# Tuning a nanobody against a Lactococcus KilAC domain protein

The target is a phage antirepressor KilAC domain-containing protein from Lactococcus, possibly just one domain of it: MLESPDDILITQIAQDYGFSAVKFNRILNELRIQQKVNKQWVLYSRYMGKGYIGSRTQNYVDSKGQERTSITTTWKQKGRKFLYETLKKHGYLPLVEQDDLAS

The starting binder is a 124-residue nanobody: EVQLVESGGGLVRAGGSLRLSCAASLRIFSSRNFTIGWFRQDPGKEREFVAAITWKYGYTSYPDSVKGRFTISKDNARNAVYLQMNNLKPEDTAVYYCAVGRGLLREAEDVQYWGQGTQVTVSS

Predicted complex (target, then binder):
């Protein structure tokens, strides 16, 4: 699986909308984009295989000296565009695009 | 500055119907990228999501407790939102609040502006 330098983490996307990763993942779950399986967020099947996400693998040594692997979901450009359009339809915009409701 | 005015509350017998209305100040509608909806509250409890509709695209959402019985709708010409409440049950008794915010509007923290509330009482 090829990793692109433009792939970004869900936390980075959430910050554009002014949310924590926890809140943002919950929003995506409510929109039925992703579900939590074995403590990991995975896409619903209808969105799999569409080039939306990738994986970033990091190896590290824990406090007991054991080698461990961390796998983190990354979002590719196509997936980020899908999220933007879907979120927009449900009333969410990135902070820089938001209008003042009172004006 | 932003004002939400609810109406249509009252006393109704179980199985009956009510239609709530919410009129919003004109300033809200210039944005078009907002969500408007309804929450309800029993005394001493947190406000509970009831219904929401996104203004631009018209997506609606409801919790399971009211799905199939309540319908939210909008009237662009009157700048108003309605909650049609059918087959009412005693557990629907609460103060109903019109609410405006962005996104799914599923939690009270999502709400930017609240109305004053209208009482709905369902007697058995």

The target site combines helical residues K23, E30, L31 and K88 to H90 with loop residues G91 to L93 and Q98 to S103. Numbering runs sequentially along each chain, without an antibody scheme. All structures and outcomes here are predicted, and nothing is measured. Each step mutates the template, meaning the best binder design so far.

## Step 1

The mutations are Y to F at position 57 in CDR2, beside target K89, and two in CDR3: V to A at position 100 and Y to D at position 113. V100 grazes target L101, while Y113 rests against it.

The variant ranks lower. F57 reaches target K88 as well as K89, but A100 loses contact and D113 only brushes L101. Poorer cover for that leucine may be the cost.

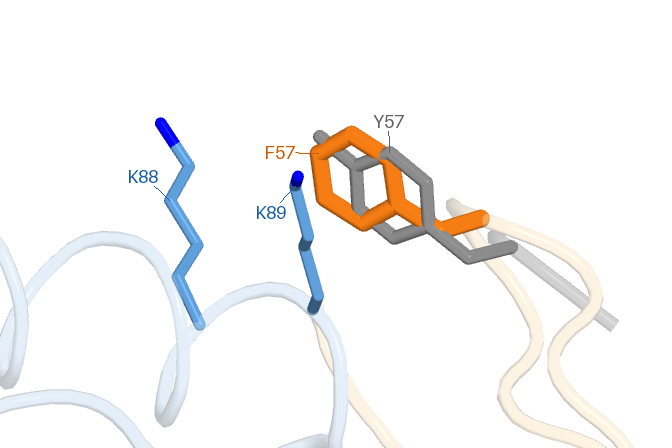
Y to F at position 57, with the old side chain gray, the new one orange, and target K88 and K89 blue. Throughout, dashed lines are the polar contacts of just the one model drawn; only those that persist from model to model count as bonds in the text.

## Step 2

This step changes S to G at position 31, Y to K at position 57 and E to P at position 107. S31 skims target D99 and L101, Y57 meets target K89, and E107 forms salt bridges with target K23 and R26.

A far weaker binder is expected, with no reliable placement. Plausibly, K57 repels the target's lysines, while proline removes a useful charge and constrains CDR3.

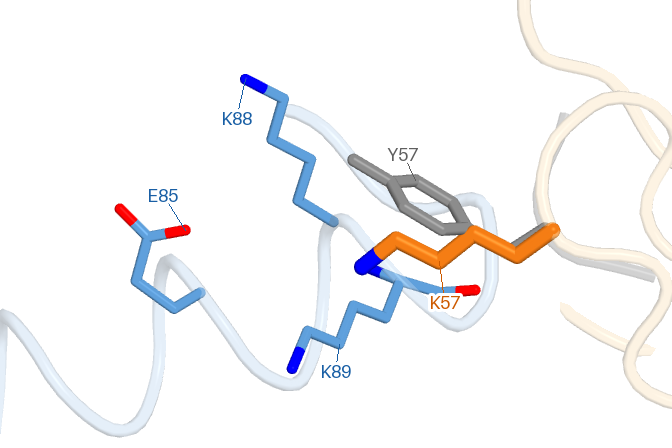
Y to K at position 57, overlaid on the template's pose near target E85, K88 and K89.

## Step 3

The mutations are S to T at position 30, T to P at position 54 and E to N at position 109. The old residues respectively graze target S103, lie against H90 and pair with K23.

This design ranks far lower and has no dependable pose. Proline may distort CDR2, and asparagine cannot replace a salt bridge.

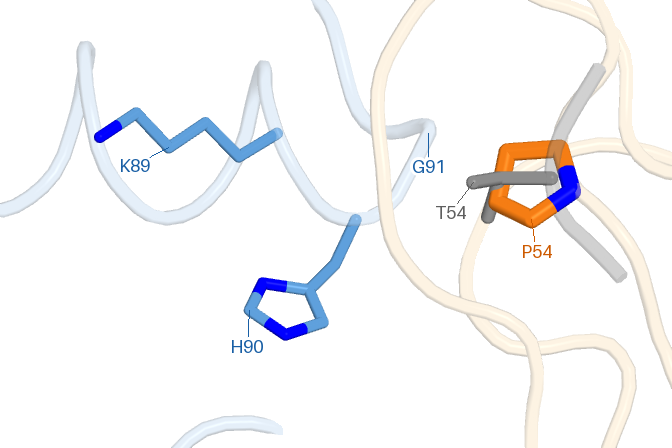
T to P at position 54, with target K89, H90 and G91.

## Step 4

T to F at position 35 comes with E to D at position 107 and Q to R at position 112. T35 lightly touches target H90 and G91, E107 pairs with target K23 and R26, and Q112 contacts target L101.

The result is a much poorer predicted binder that docks unconvincingly. The phenyl ring may crowd the interface, though the other mutations could contribute.

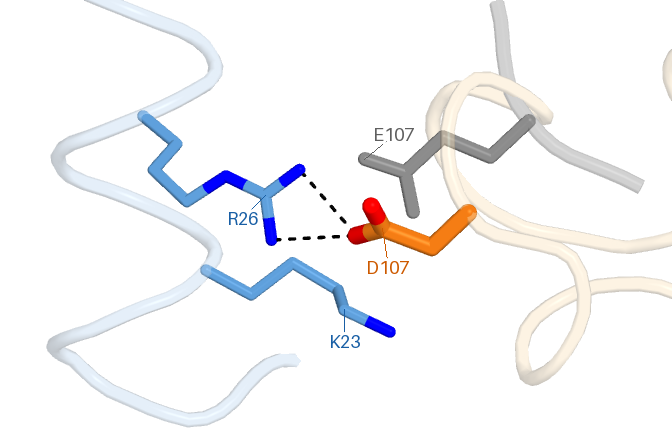
E to D at position 107, with target K23 and R26.

## Step 5

This step makes N to P at position 33, Y to V at position 57 and G to M at position 103. N33 sits against target L93 and Y57 against target K89, while G103 shares a backbone hydrogen bond with target G91.

The set is expected to reduce affinity sharply, and no clear complex emerges. Such a close backbone approach may leave no room for methionine.

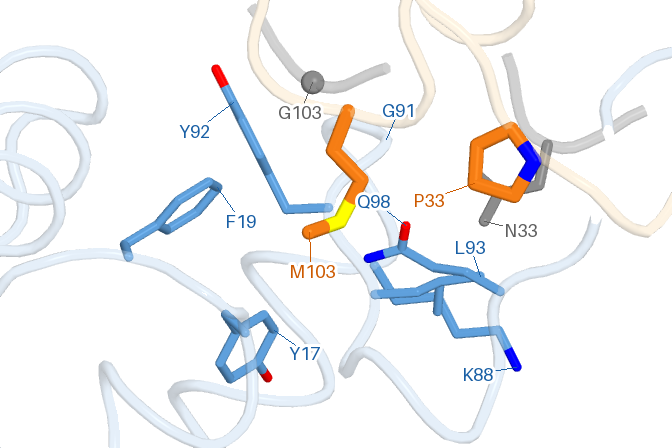
G to M at position 103 and N to P at position 33, around target G91, Y92 and L93.

## Step 6

S to G at position 31 joins V to K at position 100. Both old residues brush target L101, and S31 also skims target D99.

The pair ranks lower. Neither replacement holds a contact. Binder R102 moves from target D99 and L101 to Y17 and F19, and binder Y113 also leaves L101, suggesting an unfavorable rearrangement of CDR3.

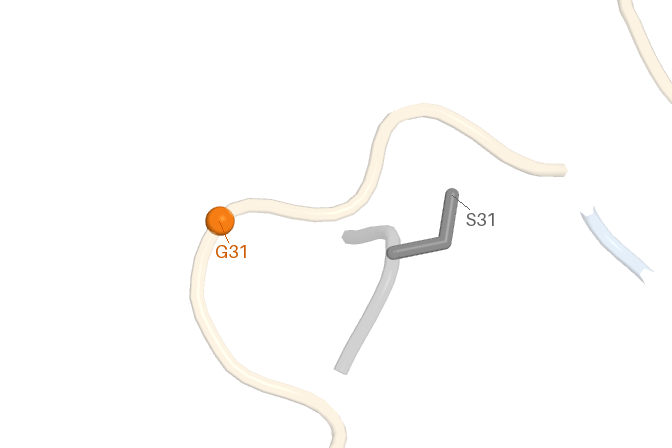
S to G at position 31, with the old binder overlaid on the new pose.

## Step 7

In CDR1, the mutations are F to Y at position 34, which grazes target L101, and I to V at position 36, which has no lasting contact.

Predicted affinity is about unchanged. Y34 hydrogen-bonds to the target's D99 backbone and leans on L101, but binder R102 loses that leucine. Gains and losses may cancel, and the template stays.

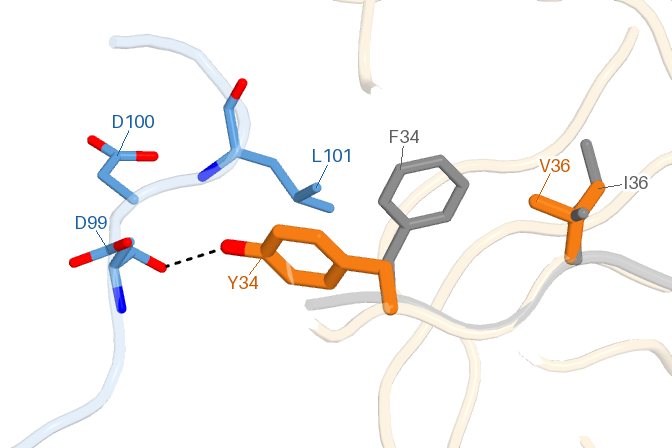
F to Y at position 34 and I to V at position 36, with target D99, D100 and L101.

## Step 8

The mutations are N to V at position 33, against target L93, and Q to N at position 112, against target L101.

The design is expected to be a stronger binder and becomes the template. V33 touches target K88, G91 and L93, while N112 scarcely reaches L101. A compact nonpolar side chain probably suits the patch formed by L93 and the hydrocarbon stem of K88, though neither mutation is tested alone.

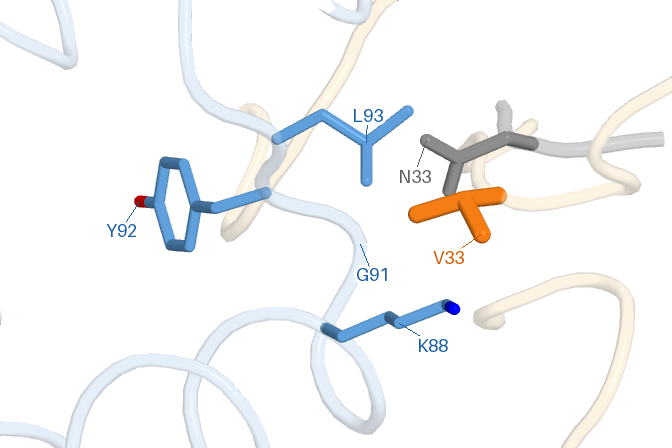
N to V at position 33, with target K88, G91, Y92 and L93.

## Step 9

This step changes R to F at position 102 and L to A at position 104. R102 lies along target Q98 and L101. L104 nestles among target I27, E30 and Y92, and its backbone hydrogen-bonds to Y92.

The variant ranks far lower, with its placement unresolved. Alanine likely underfills the leucine's niche, and phenylalanine may suit the acidic target loop less than arginine does.

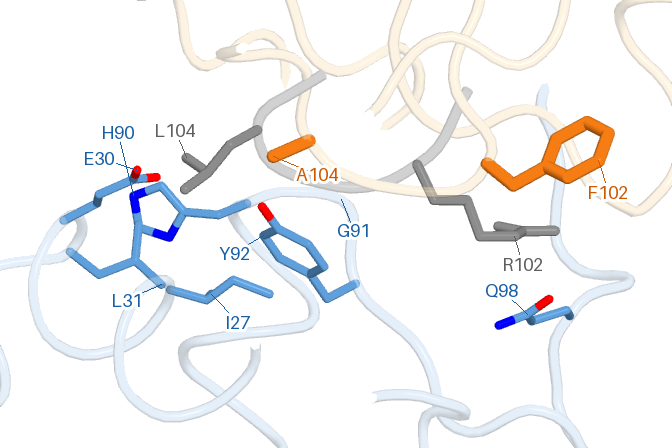
R to F at position 102 and L to A at position 104, near target I27, E30, Y92 and Q98.

## Step 10

V to A at position 33 accompanies Y to T at position 59. V33 covers target K88, G91 and L93, and Y59 rests on target K89 and H90.

This is a poorer predicted binder. A33 no longer reaches K88, while T59 keeps H90 and hydrogen-bonds to the K89 backbone. The new bond apparently cannot repay the lost packing.

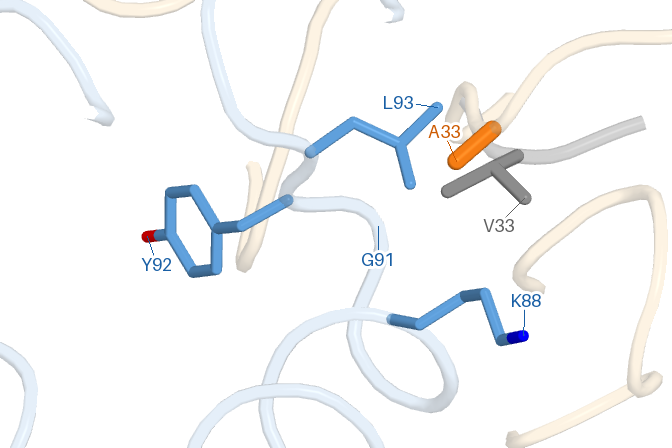
V to A at position 33, with target K88, G91 and L93.

## Step 11

Two glycines change: G to S at position 101, which skims target L101, and G to R at position 103, the backbone partner of target G91.

Much weaker binding is expected, and no trustworthy pose is found. Added side chains may obstruct the approach or disfavor a loop shape that glycine allows.

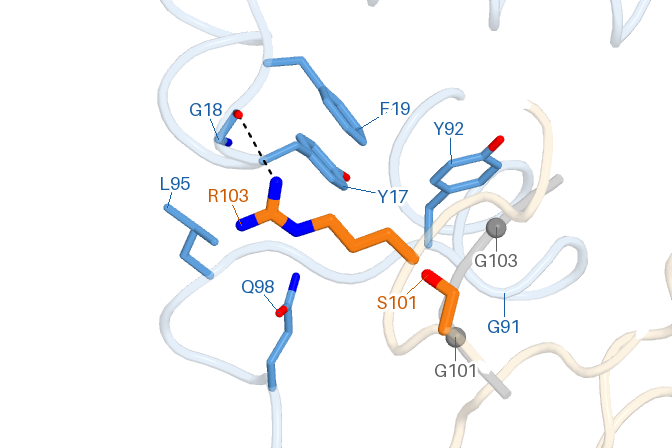
G to R at position 103 and G to S at position 101, near target F19, G91 and Y92.

## Step 12

The mutations are Y to I at position 59, on target K89 and H90, and N to I at position 112, at the edge of target L101.

The design ranks higher, and both are carried forward. The contacts stay the same, so they do not explain the gain. Isoleucine may simply fit K89 and H90 more snugly.

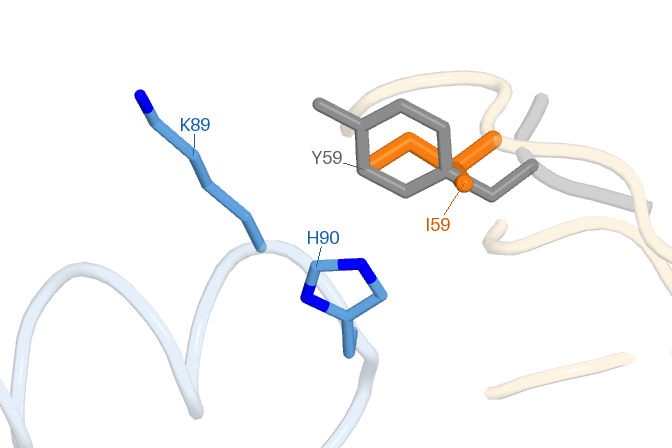
Y to I at position 59, with target K89 and H90.

## Step 13

This step makes V to E at position 33 and R to N at position 102. V33 contacts target K88, G91 and L93. R102 now hydrogen-bonds to target Q98 and the D99 backbone, forms a salt bridge with D99 and touches L101.

The mutations are expected to reduce affinity. E33 keeps only G91, and N102 makes just glancing contacts. Asparagine seems too short for arginine's network, and glutamate too polar for valine's patch.

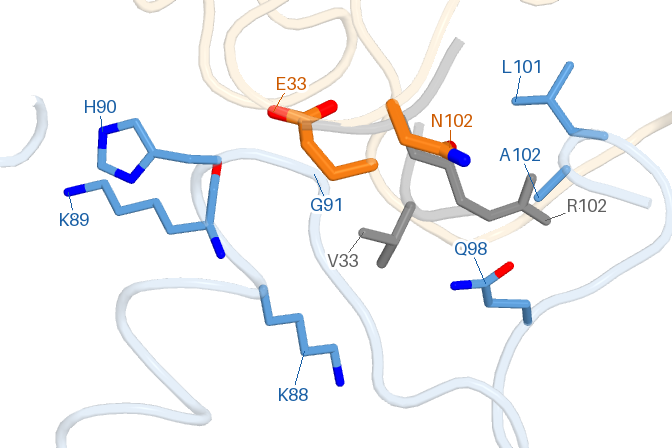
R to N at position 102 and V to E at position 33, near target K88, G91, Q98 and L101.

## Step 14

V to D at position 33, on the same patch, is paired with Y to W at position 57, now against target K88 and K89.

The variant ranks far lower. Both new residues lose K88, D33 sits near the like charge of target D99, and binder R102 loses its salt bridge to D99. Repulsion and lost packing probably outweigh the bridges that binder E107 gains with target K23 and R26.

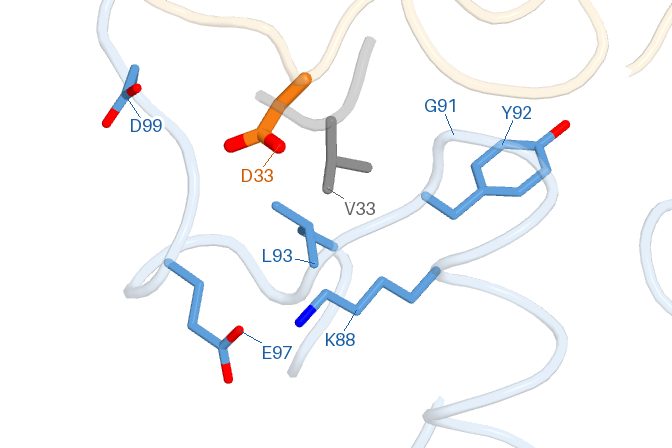
V to D at position 33, with target K88, L93 and D99.

## Step 15

The mutations are I to N at position 28, F to M at position 29 and Y to F at position 57. Of the old residues, only Y57 steadily touches the target, at K88 and K89.

This better predicted binder becomes the template. F57 keeps both lysines, and N28 and M29 still lack stable contacts. Binder R32 gains a hydrogen bond to the target's S103 backbone, while binder V2 and L104 reach target A102 and H90 respectively. CDR1 may settle differently, but no single mutation can be credited.

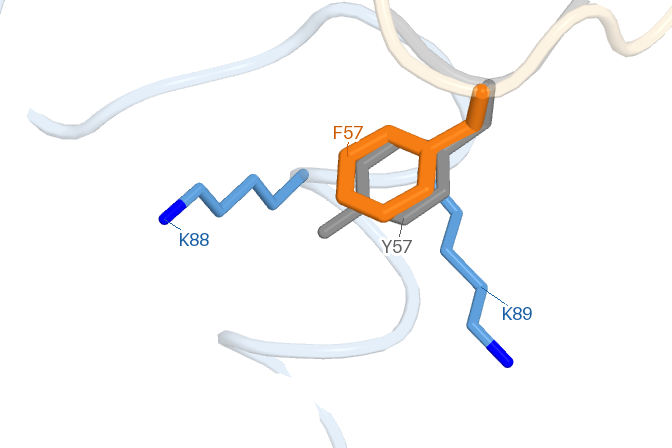
Y to F at position 57, with target K88 and K89.

## Step 16

This step changes K to R at position 56, near the like charge of target K88, and I to N at position 112, which grazes target L101.

The ranking hardly moves, so the template stays. R56 keeps a positive charge beside K88 and N112 remains peripheral, which likely explains the tie.

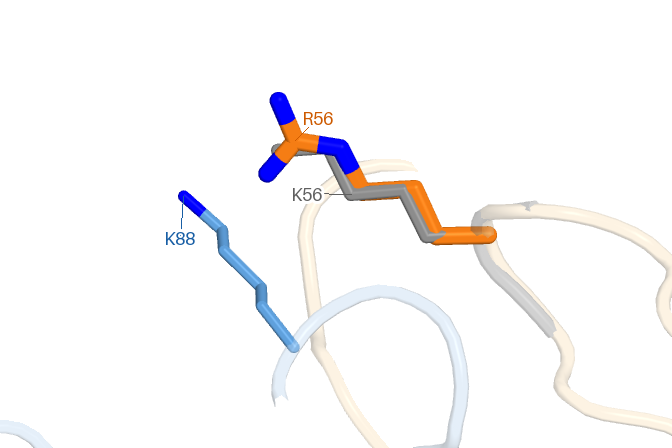
K to R at position 56, with target K88.

## Step 17

K to R at position 56, near target K88, and I to N at position 112, near target L101, return with I to V at position 36, which holds no contact.

Expected affinity is again similar, and nothing is carried forward. N112 sits more firmly on L101, but V36 stays off the target and the like charges remain close, so little seems gained.

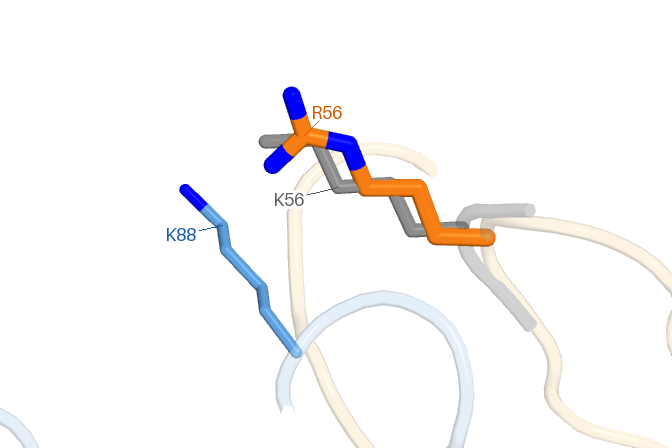
K to R at position 56, beside target K88.

## Step 18

The mutations are F to L at position 57, on target K88 and K89, and G to A at position 103, hydrogen-bonded to target G91.

The design ranks far lower and cannot be placed reliably. Even a methyl group may be too much at 103, although losing the ring at 57 could also matter.

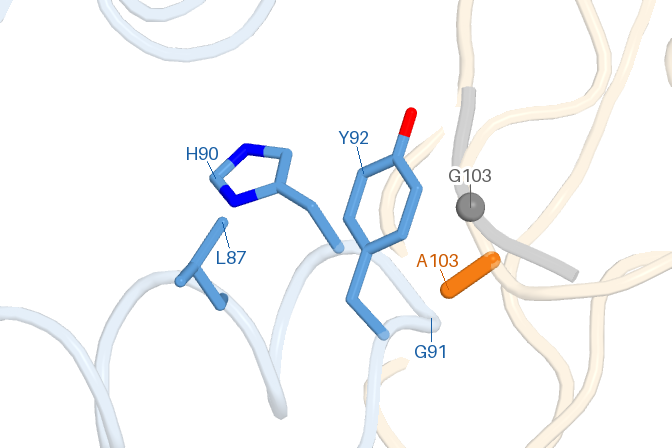
G to A at position 103, overlaid on the template's pose near target L87, H90, G91 and Y92.

## Step 19

This step combines F to Y at position 34, G to T at position 103 and L to N at position 104. F34 brushes target L101, G103 pairs with target G91, and L104 sits among target E30, L31, H90 and Y92.

A far weaker binder is expected, with no credible pose. Since Y34 is tolerated in step 7, crowding at 103 and polarity at 104 are the likelier causes.

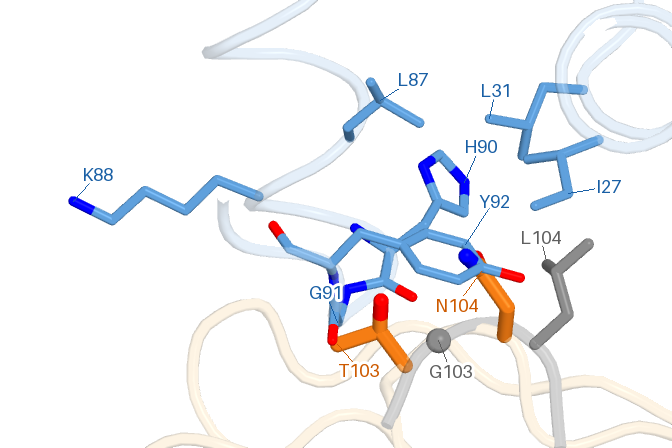
L to N at position 104 and G to T at position 103, overlaid on the template's pose near target L31, G91 and Y92.

## The final design

The best design comes from step 15: EVQLVESGGGLVRAGGSLRLSCAASLRNMSSRVFTIGWFRQDPGKEREFVAAITWKFGITSYPDSVKGRFTISKDNARNAVYLQMNNLKPEDTAVYYCAVGRGLLREAEDVIYWGQGTQVTVSS

It carries N28, M29, V33, F57, I59 and I112 and ranks far higher than the start. Its predicted interface is moderately confident.

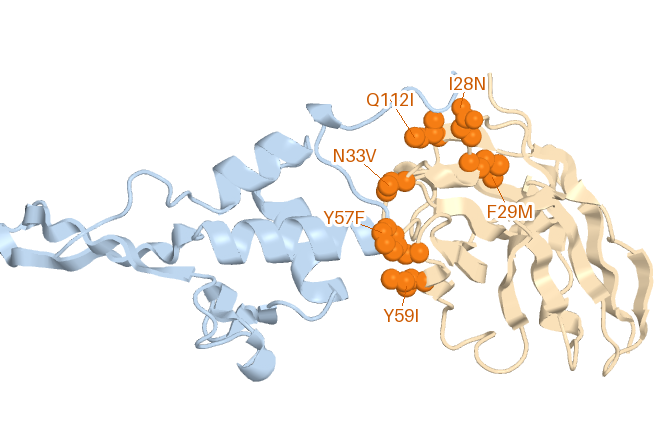
The final complex, with the target pale blue, the binder pale orange and mutated side chains as orange spheres.

## What this target wants

The predictions favor a CDR3 with arginine at 102 for target Q98 and D99, glycine at 103 against the target's G91 backbone, and leucine at 104 beside target L31 and Y92. Complementary charges flank this core: binder R106 pairs with target E30, and binder E109 and D110 with target K23. Along target K88 to L93, the favored designs present nonpolar side chains, with valine at 33, phenylalanine at 57 and isoleucine at 59. Binder position 112 appears tolerant.

The predictions argue against any side chain at binder position 103, small or polar residues at 104, acids at 33, loss of R102, and prolines at contact positions. Each of these lessons is inferred from mutations made in combination.